Designing a minibinder for a DNA polymerase sliding clamp

The target is DNA polymerase sliding clamp 1 from Saccharolobus solfataricus: MFKIVYPNAKDFFSFINSITNVTDSIILNFTEDGIFSRHLTEDKVLMAIMRIPKDVLSEYSIDSPTSVKLDVSSVKKILSKASSKKATIELTETDSGLKIIIRDEKSGAKSTIYIKAEKGQVEQLTEPKVNLAVNFTTDESVLNVIAADVTLVGEEMRISTEEDKIKIEAGEEGKRYVAFLMKDKPLKELSIDTSASSSYSAEMFKDAVKGLRGFSAPTMVSFGENLPMKIDVEAVSGGHMIFWIAPRL

The starting binder is a helical protein of 70 residues: MLTKKQKQKIKSLIARKVFFDNPDEYIDFLIDQLKDKDFVDKIKKLKGKSDDEISKVLKEIIEELEKEEQ

Predicted complex (target, then binder):
């Protein structure tokens, strides 16, 4: 039995929509620490993690850790009720799934949705354990432009450090992309602990960045020498949407 | 004899180890992804080995593949 209230339904829908880039079936884990979801593509290249700590939830009541599995049709019902307005979202466990209440903050008007969901095994949240020496923050629009450009010219994107700059390359002779990023041109933050270079699937980078568009928040990108890339957005109402991309060697 | 594309696939599959918590699940994934009999036989011998033992063998495989590219 669980009941949770997240302060912004739009951000919650953005979490759900982002996970659909990785899986057709979403598992939500309700634990003592909050809500999380972790999904990895079949080829093990792209991992999506949603993490909502209980301290950002307006209400968080669980009897014991539990898990629910939402299929594509249930996800579509949730997403079809997405609102750009100020609304809270409440999730309550039912015998056959979830009861979802979306409540407008001004009027108190509510929409109630019942969806079917299976109980699952509660998972532990795990992430790759790596030290990522290069970190930068920028607007998602910058990343979206890069993702579009690199996928036009090649299957592989190489990202590396050059002194105080980030260099992004893709493609080959005759059809090649190069970009340089640095603080204020257009990065908001940049930290290079040591130099690094790594390559990733251009399409997986595009999928990850596309999944983060709904949050309207600065995006943090971290990488290291031949290590997975981490792409992290904190929702304005709290919680993190994270993508990990395996490197190509 | 492996092609350049086949060698790149093997190295990329090895790089995905960090996404697995269970070493045996990773070994099963590798066996499923690889078609080369010699590599499959080598990988099967890693079933049940520790994370450190697996990492050492995979590092040796990467080094061997890189020498063949020269």
């Amino acid at each position: 039995m669980f009941k949770i209230v997240y302060p912004n339904a739009k951000d919650f829908f953005s979490f759900i929509n982002s996970i659909t880039n990785v899986t057709d079936s979403i598992i939500l884990n309700f634990t003592e620490d909050g809500i999380f979801s972790r999904h990895l593509t079949e080829d093990k290249v792209l991992m999506a993690i949603m993490r909502i700590p209980k301290d950002v939830l307006s209400e968080y009541s669980i009897d014991s850790p539990t898990s629910v599995k939402l299929d594509v049709s249930s996800v579509k019902k949730i997403l079809s009720k997405a609102s750009s307005k100020k609304a809270t979202i409440e999730l309550t466990e039912t015998d056959s799934g979830l009861k979802i209440i979306i409540r407008d903050e001004k009027s108190g008007a509510k929409s109630t949705i019942y969806i079917k969901a299976e109980k699952g095994q509660v998972e532990q949240l795990t992430e790759p354990k790596v030290n990522l020496a290069v970190n930068f923050t920028t607007d998602e629009s910058v990343l979206n432009v890069i993702a579009a450009d690199v996928t036009l010219v090649g299957e592989e994107m190489r990202i590396s450090t050059e002194e105080d700059k980030i260099k992004i390359e893709a493609g080959e002779e005759g059809k090649r992309y190069v970009a340089f990023l640095m603080k204020d041109k257009p990065l908001k933050e940049l930290s290079i602990d040591t130099s690094a270079s790594s390559s990733y699937s251009a399409e997986m980078f595009k999928d990850a960045v596309k999944g983060l568009r709904g949050f309207s928040a600065p995006t943090m990108v971290s990488f290291g020498e031949n290590l997975p890339m981490k792409i992290d957005v904190e929702a304005v109402s709290g919680g993190h949407m994270i993508f990990w991309i395996a490197p190509r060697l | 004899m492996l092609t350049k594309k086949q060698k790149q696939k093997i190295k990329s599959l090895i790089a995905r180890k960090v996404f697995f918590d269970n070493p045996d699940e990773y070994i099963d994934f590798l066996i499923d992804q690889l078609k080369d009999k010699d590599f499959v036989d080598k990988i099967k011998k890693l079933k049940g080995k520790s994370d450190d033992e697996i990492s050492k063998v995979l590092k040796e495989i990467i080094e061997e593949l890189e020498k063949e590219e020269q």

The site on the target is a hydrophobic patch formed by L40, M47, W244 and I245 in strands and P128, P228 and A246 in loops. Around it lie R38, the charged loop from E42 to K44, and the tail ending at L249. All structures and binding effects here are computed, and would have to be confirmed by experiment.

The binder's first helix lays F19 on this patch, while its R16 hydrogen-bonds to the backbone of target D43. Every mutation is made in the binder, on the best design so far, which we call the parent.

The first design combines A15E and D21T. A15, in helix 1, rests against target P247 and L249, and D21, in the following loop, hydrogen-bonds to target T126. The design ranks far worse, and no reliable bound arrangement emerges. A carboxylate may fit badly where a methyl group met nonpolar side chains, but replacing the aspartate could also be responsible.

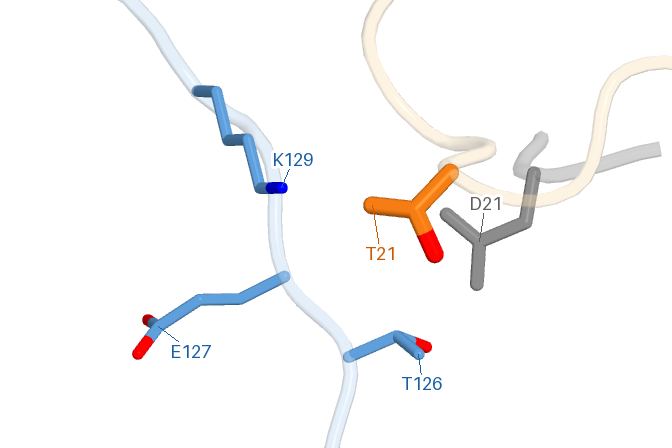
D21T near target T126, E127 and K129, with the old side chain gray, the new one orange and target residues blue. Throughout, dashed lines are the polar contacts of just the one model drawn; the discussion ignores those that don't recur across predictions.

Next come F29D and I62L. F29, in helix 2, lies against target D43 and K44, while I62, in helix 4, has no lasting contact. The modelled interface deteriorates slightly. D29 retains only target K44, and L62 grazes target L249. A smaller, acidic side chain plausibly covers this partly acidic loop less well.

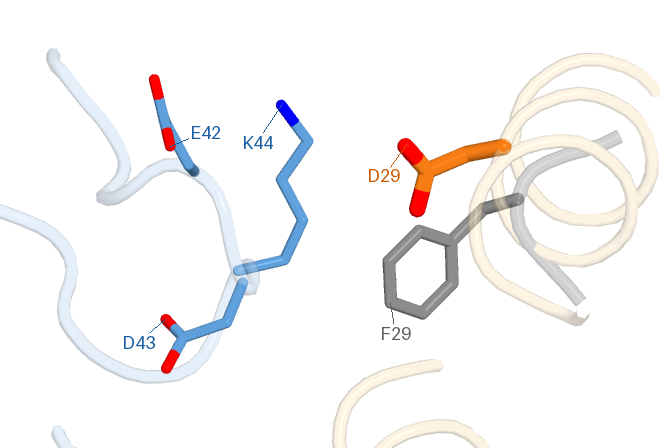
F29D beside target E42, D43 and K44.

S12L replaces a helix 1 serine that hydrogen-bonds to the backbone of target L249. The prediction is essentially unchanged, and the parent stays. L12 leans on target R248, and binder K11 loses touch with target L249. New packing may compensate for the missing hydrogen bond.

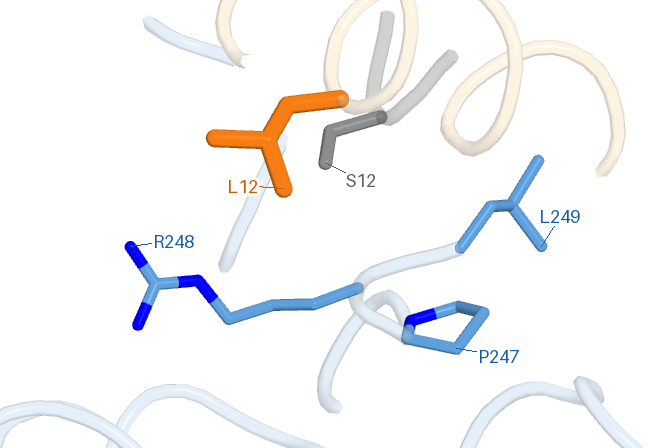
S12L with target P247, R248 and L249.

V18N and F19Y alter the end of helix 1, where V18 touches target P228 and F19 covers the hydrophobic patch. This design is a poorer predicted binder. The binder shifts: N18 reaches target T126 and E127, and Y19 lacks the old contacts with target P228, W244 and I245. Added polarity probably suits this surface badly, though either mutation could be the cause.

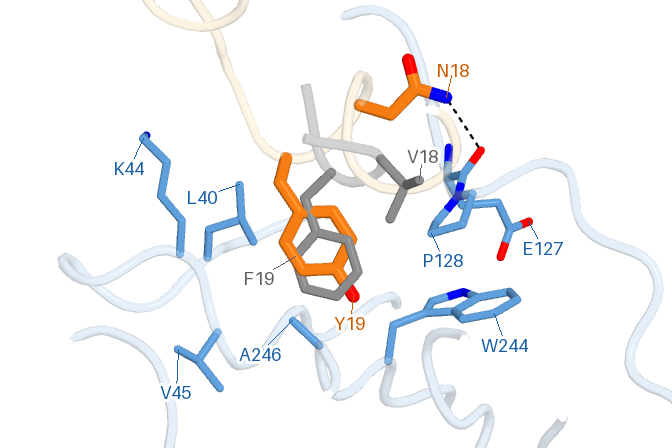
F19Y and V18N among target L40, K44, V45, E127, P128, W244 and A246.

I10V and Y26H change residues in helices 1 and 2 that make no steady contact with the target. The design ranks better and becomes the parent. Neither new residue engages the target, so contacts do not explain the gain. An effect on the binder's own packing is one possibility.

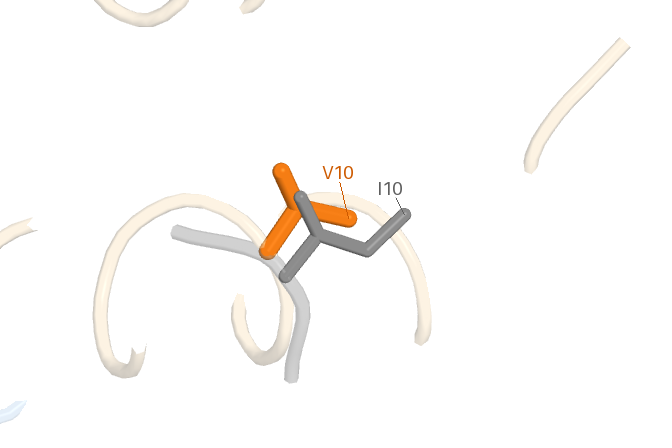
I10V, with no target residue near enough to draw.

The next design reverses one of those changes with V10I and adds K11F, V18D and K42E. In the parent, K11 touches target L249, V18 sits against target P128, V130 and P228, and the other two are off the interface. It comes out far behind in the prediction. F11 still meets target L249, while D18 loses target P128. A charge among nonpolar residues is a reasonable suspect, but the four effects are mixed together.

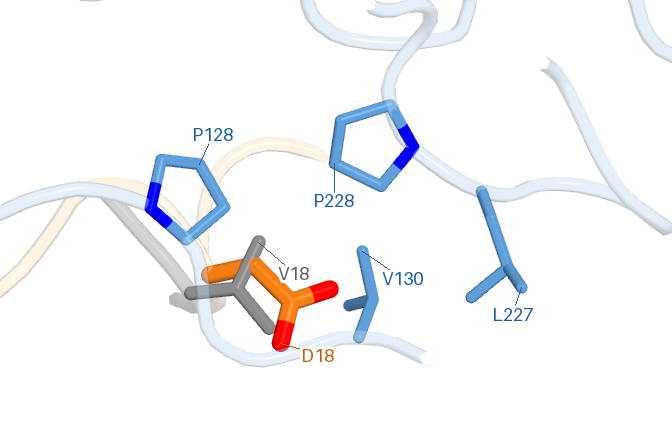
V18D beside target P128, V130, L227 and P228.

V18Y and F29N replace that same valine and the phenylalanine lying on target D43 and K44. The predicted effect is negative. Y18 trades target P128 for L227, and N29 only brushes target K44. Tyrosine may be too bulky for its position, or asparagine too small to cover the loop.

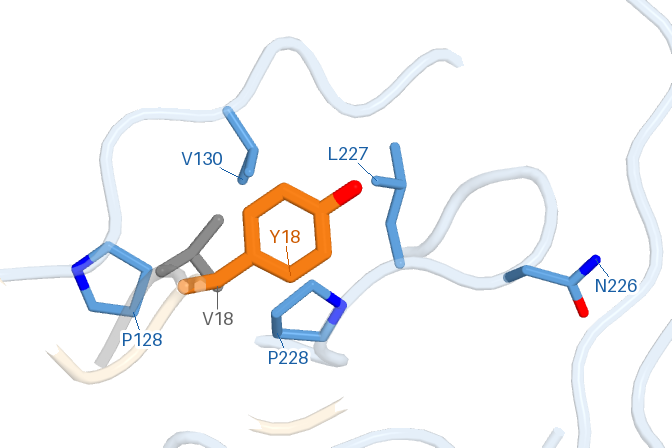
V18Y with target P128, V130, N226, L227 and P228.

Now consider V18D alone, again removing the valine from target P128, V130 and P228. The design ranks worse. D18 loses target P128, and binder K11 and S12 lose their contacts with target L249. The likely cost is stripping water from a carboxylate without giving it a partner. The earlier design containing V18D fares worse still, suggesting that its other mutations add harm.

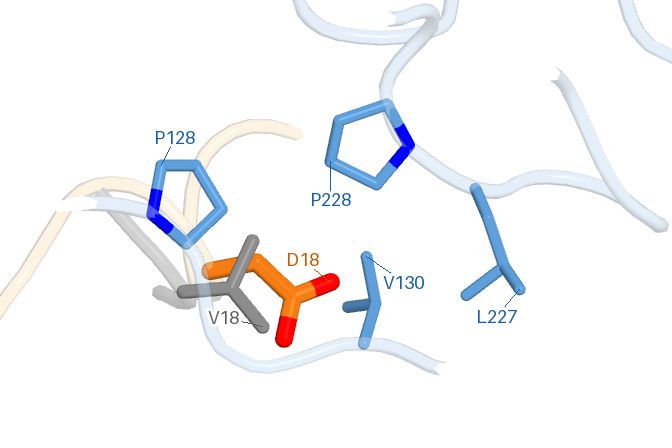
V18D and the surrounding target residues P128, V130, L227 and P228.

K11F, I14L, R16Q and I31K are made together. K11 touches target L249, and R16 bonds to the backbone of target D43 while lying along K44 and A246. Neither isoleucine is at the interface. The predicted effect is strongly negative, with no dependable placement of the binder. Losing the arginine could matter, as could putting lysine where isoleucine may support the fold.

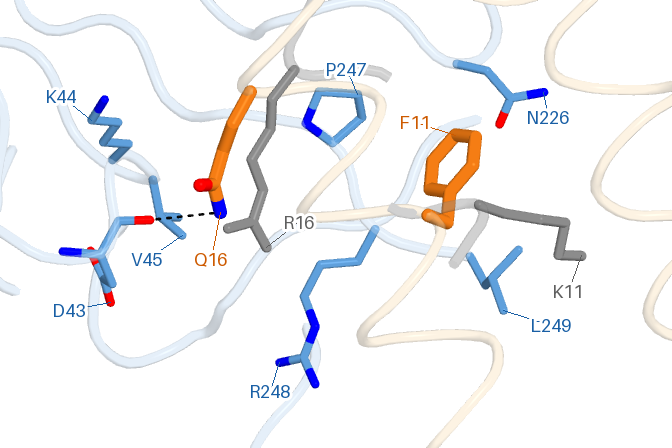
R16Q and K11F near target D43, K44, V45, N226, P247, R248 and L249.

Q6E, F39L, V40I and D52E are spread over helices 1, 3 and 4, at positions without lasting target contacts. This design comes out ahead in the prediction, and all four mutations pass into the parent. The new side chains also stay off the target, leaving the gain unexplained by their contacts and impossible to assign to any one of them.

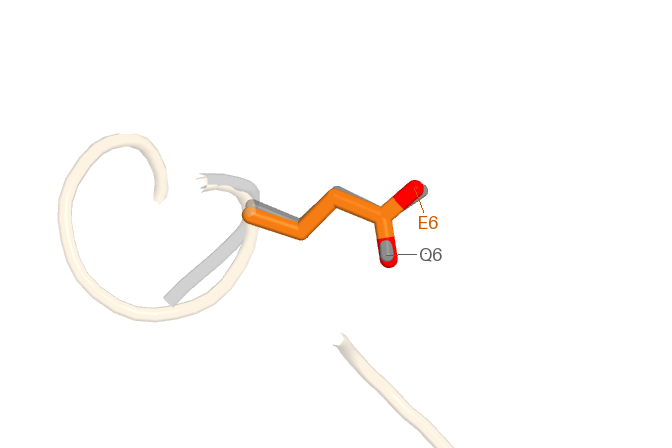
Q6E, with no target residue within drawing distance.

E25D shortens an acidic side chain in helix 2 that has no steady target partner. The design ranks slightly better and is the new parent. D25 has no such partner either, so the effect is presumably indirect.

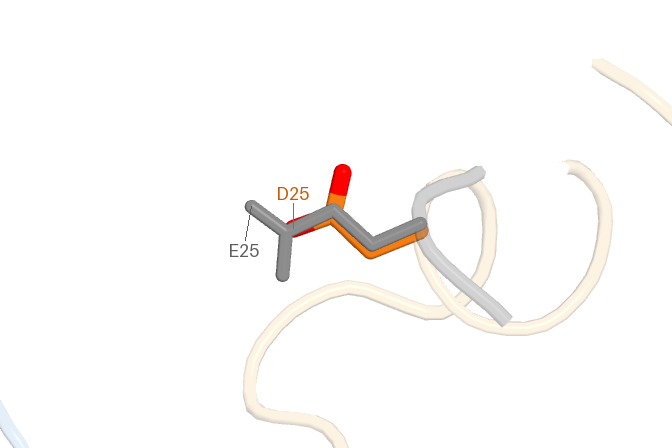
E25D, with no target residue close enough to show.

S12N and F20E change the serine bonded to the backbone of target L249 and a loop phenylalanine resting on target K44. The modelled interface deteriorates sharply. Yet N12 keeps the hydrogen bond, and E20 forms a salt bridge with target K44. Meanwhile, binder Q8 and K11 lose target L249, and binder R16 loses target A246. An exposed salt bridge may be poor compensation for an aromatic ring and this lost packing.

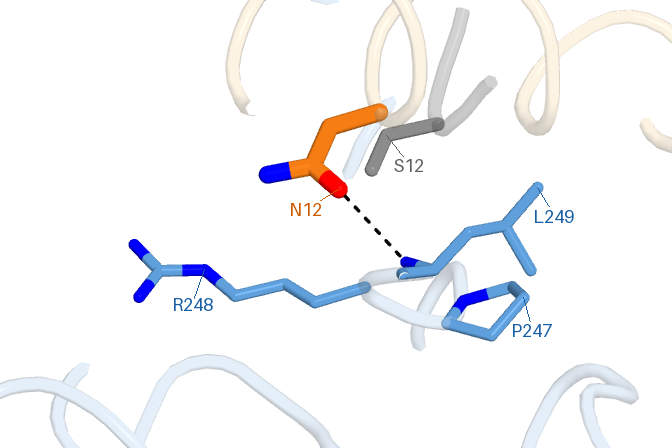
S12N next to target P247, R248 and L249.

Q8K and V18I both fall in helix 1. In the current parent, Q8 touches target L249, and V18 touches target V130 and P228. The design ranks about level and is not carried forward. K8 gains a salt bridge with target E156, and I18 adds target P128. Isoleucine seems tolerated, probably because it resembles valine, but the extra contacts bring no net benefit.

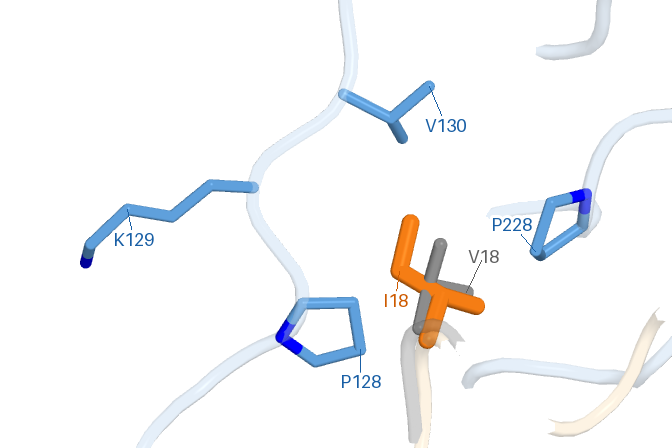
V18I against target P128, K129, V130 and P228.

Another design joins S12N, K17F, V18E and E66D. S12 bonds to target L249 and V18 meets target V130 and P228, whereas K17 and E66 have no steady contacts. The result is a much poorer predicted binder. N12 and E18 keep the old partners, but binder D21 loses the salt bridge it makes with target R38 in the parent. By analogy with V18D, the acid at position 18 probably contributes.

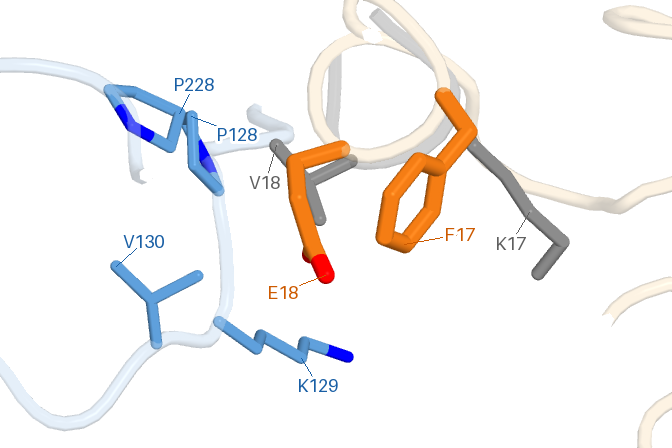
V18E and K17F near target P128, K129, V130 and P228.

Q8M and S12I put hydrophobic side chains at two polar positions that contact target L249. The design ranks far worse, and its binding geometry is uncertain. Since leucine is tolerated at position 12, loss of the hydroxyl is an unlikely explanation alone. The beta-branched isoleucine may fit poorly, or the methionine may be at fault.

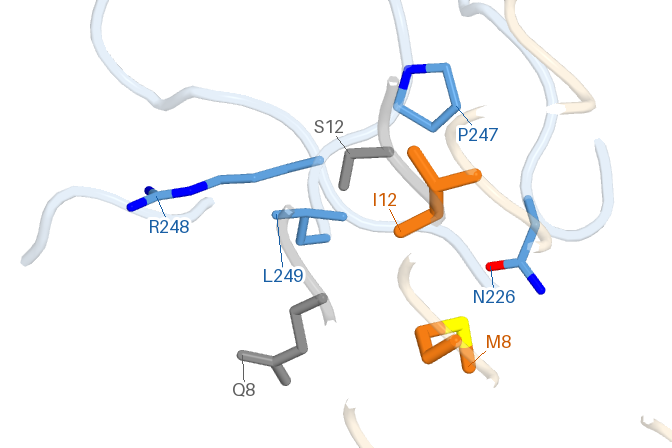
S12I and Q8M with target N226, P247, R248 and L249.

K11N replaces the helix 1 lysine that lies against target L249. It comes out far behind in the prediction. N11 still touches that leucine, but binder F19 loses target V45 and I245, and binder D21 loses its salt bridge with target R38. Asparagine favors helices less than lysine does, so it may unsettle the helix that positions F19.

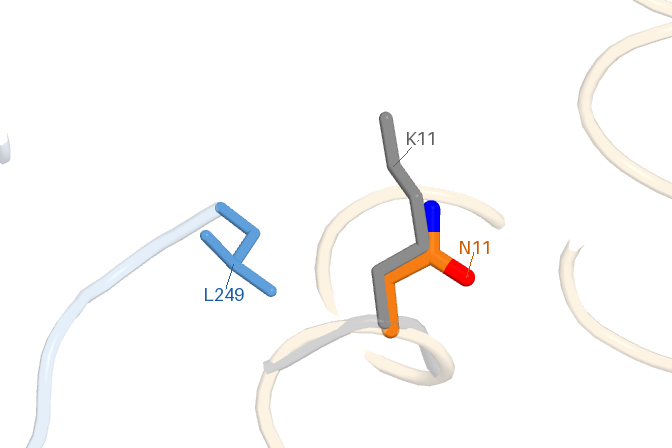
K11N beside target L249.

The best design is therefore the parent produced by E25D, which also carries Q6E, I10V, Y26H, F39L, V40I and D52E. It ranks far better than the start, and its interface is modelled with confidence. Its sequence is: MLTKKEKQKVKSLIARKVFFDNPDDHIDFLIDQLKDKDLIDKIKKLKGKSDEEISKVLKEIIEELEKEEQ

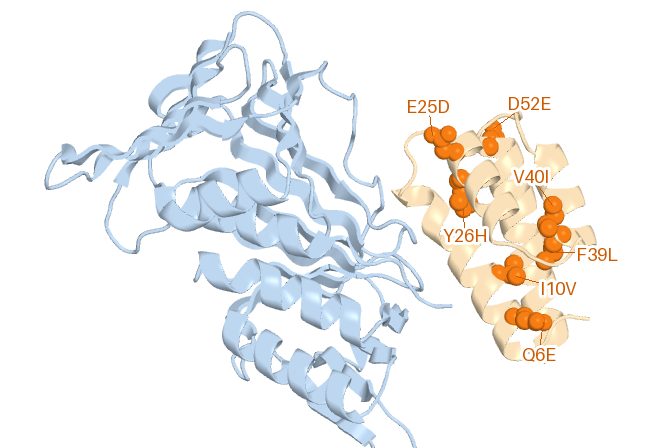
The final complex, with the target pale blue, the binder pale orange and side chains that differ from the start as orange spheres.

Against this target, the predictions favor a binder with phenylalanine at 19 on the hydrophobic patch, a compact aliphatic residue at 18 against target V130 and P228, and lysine over asparagine at 11. The best design also keeps a small A15 beside the target's tail, aromatic F20 and F29 on target K44, R16 bonded to the backbone of target D43, and D21 paired with target R38 and T126. Support for these residues, and for F19, comes from contacts and combined mutations only. Binder position 12 accepts serine or leucine.

The predictions argue against acids at binder position 18 and, less certainly, against making the aromatic contacts more polar or giving up packing for a salt bridge. They favor preserving this binding face and varying the residues away from it, where all the computed gains arise.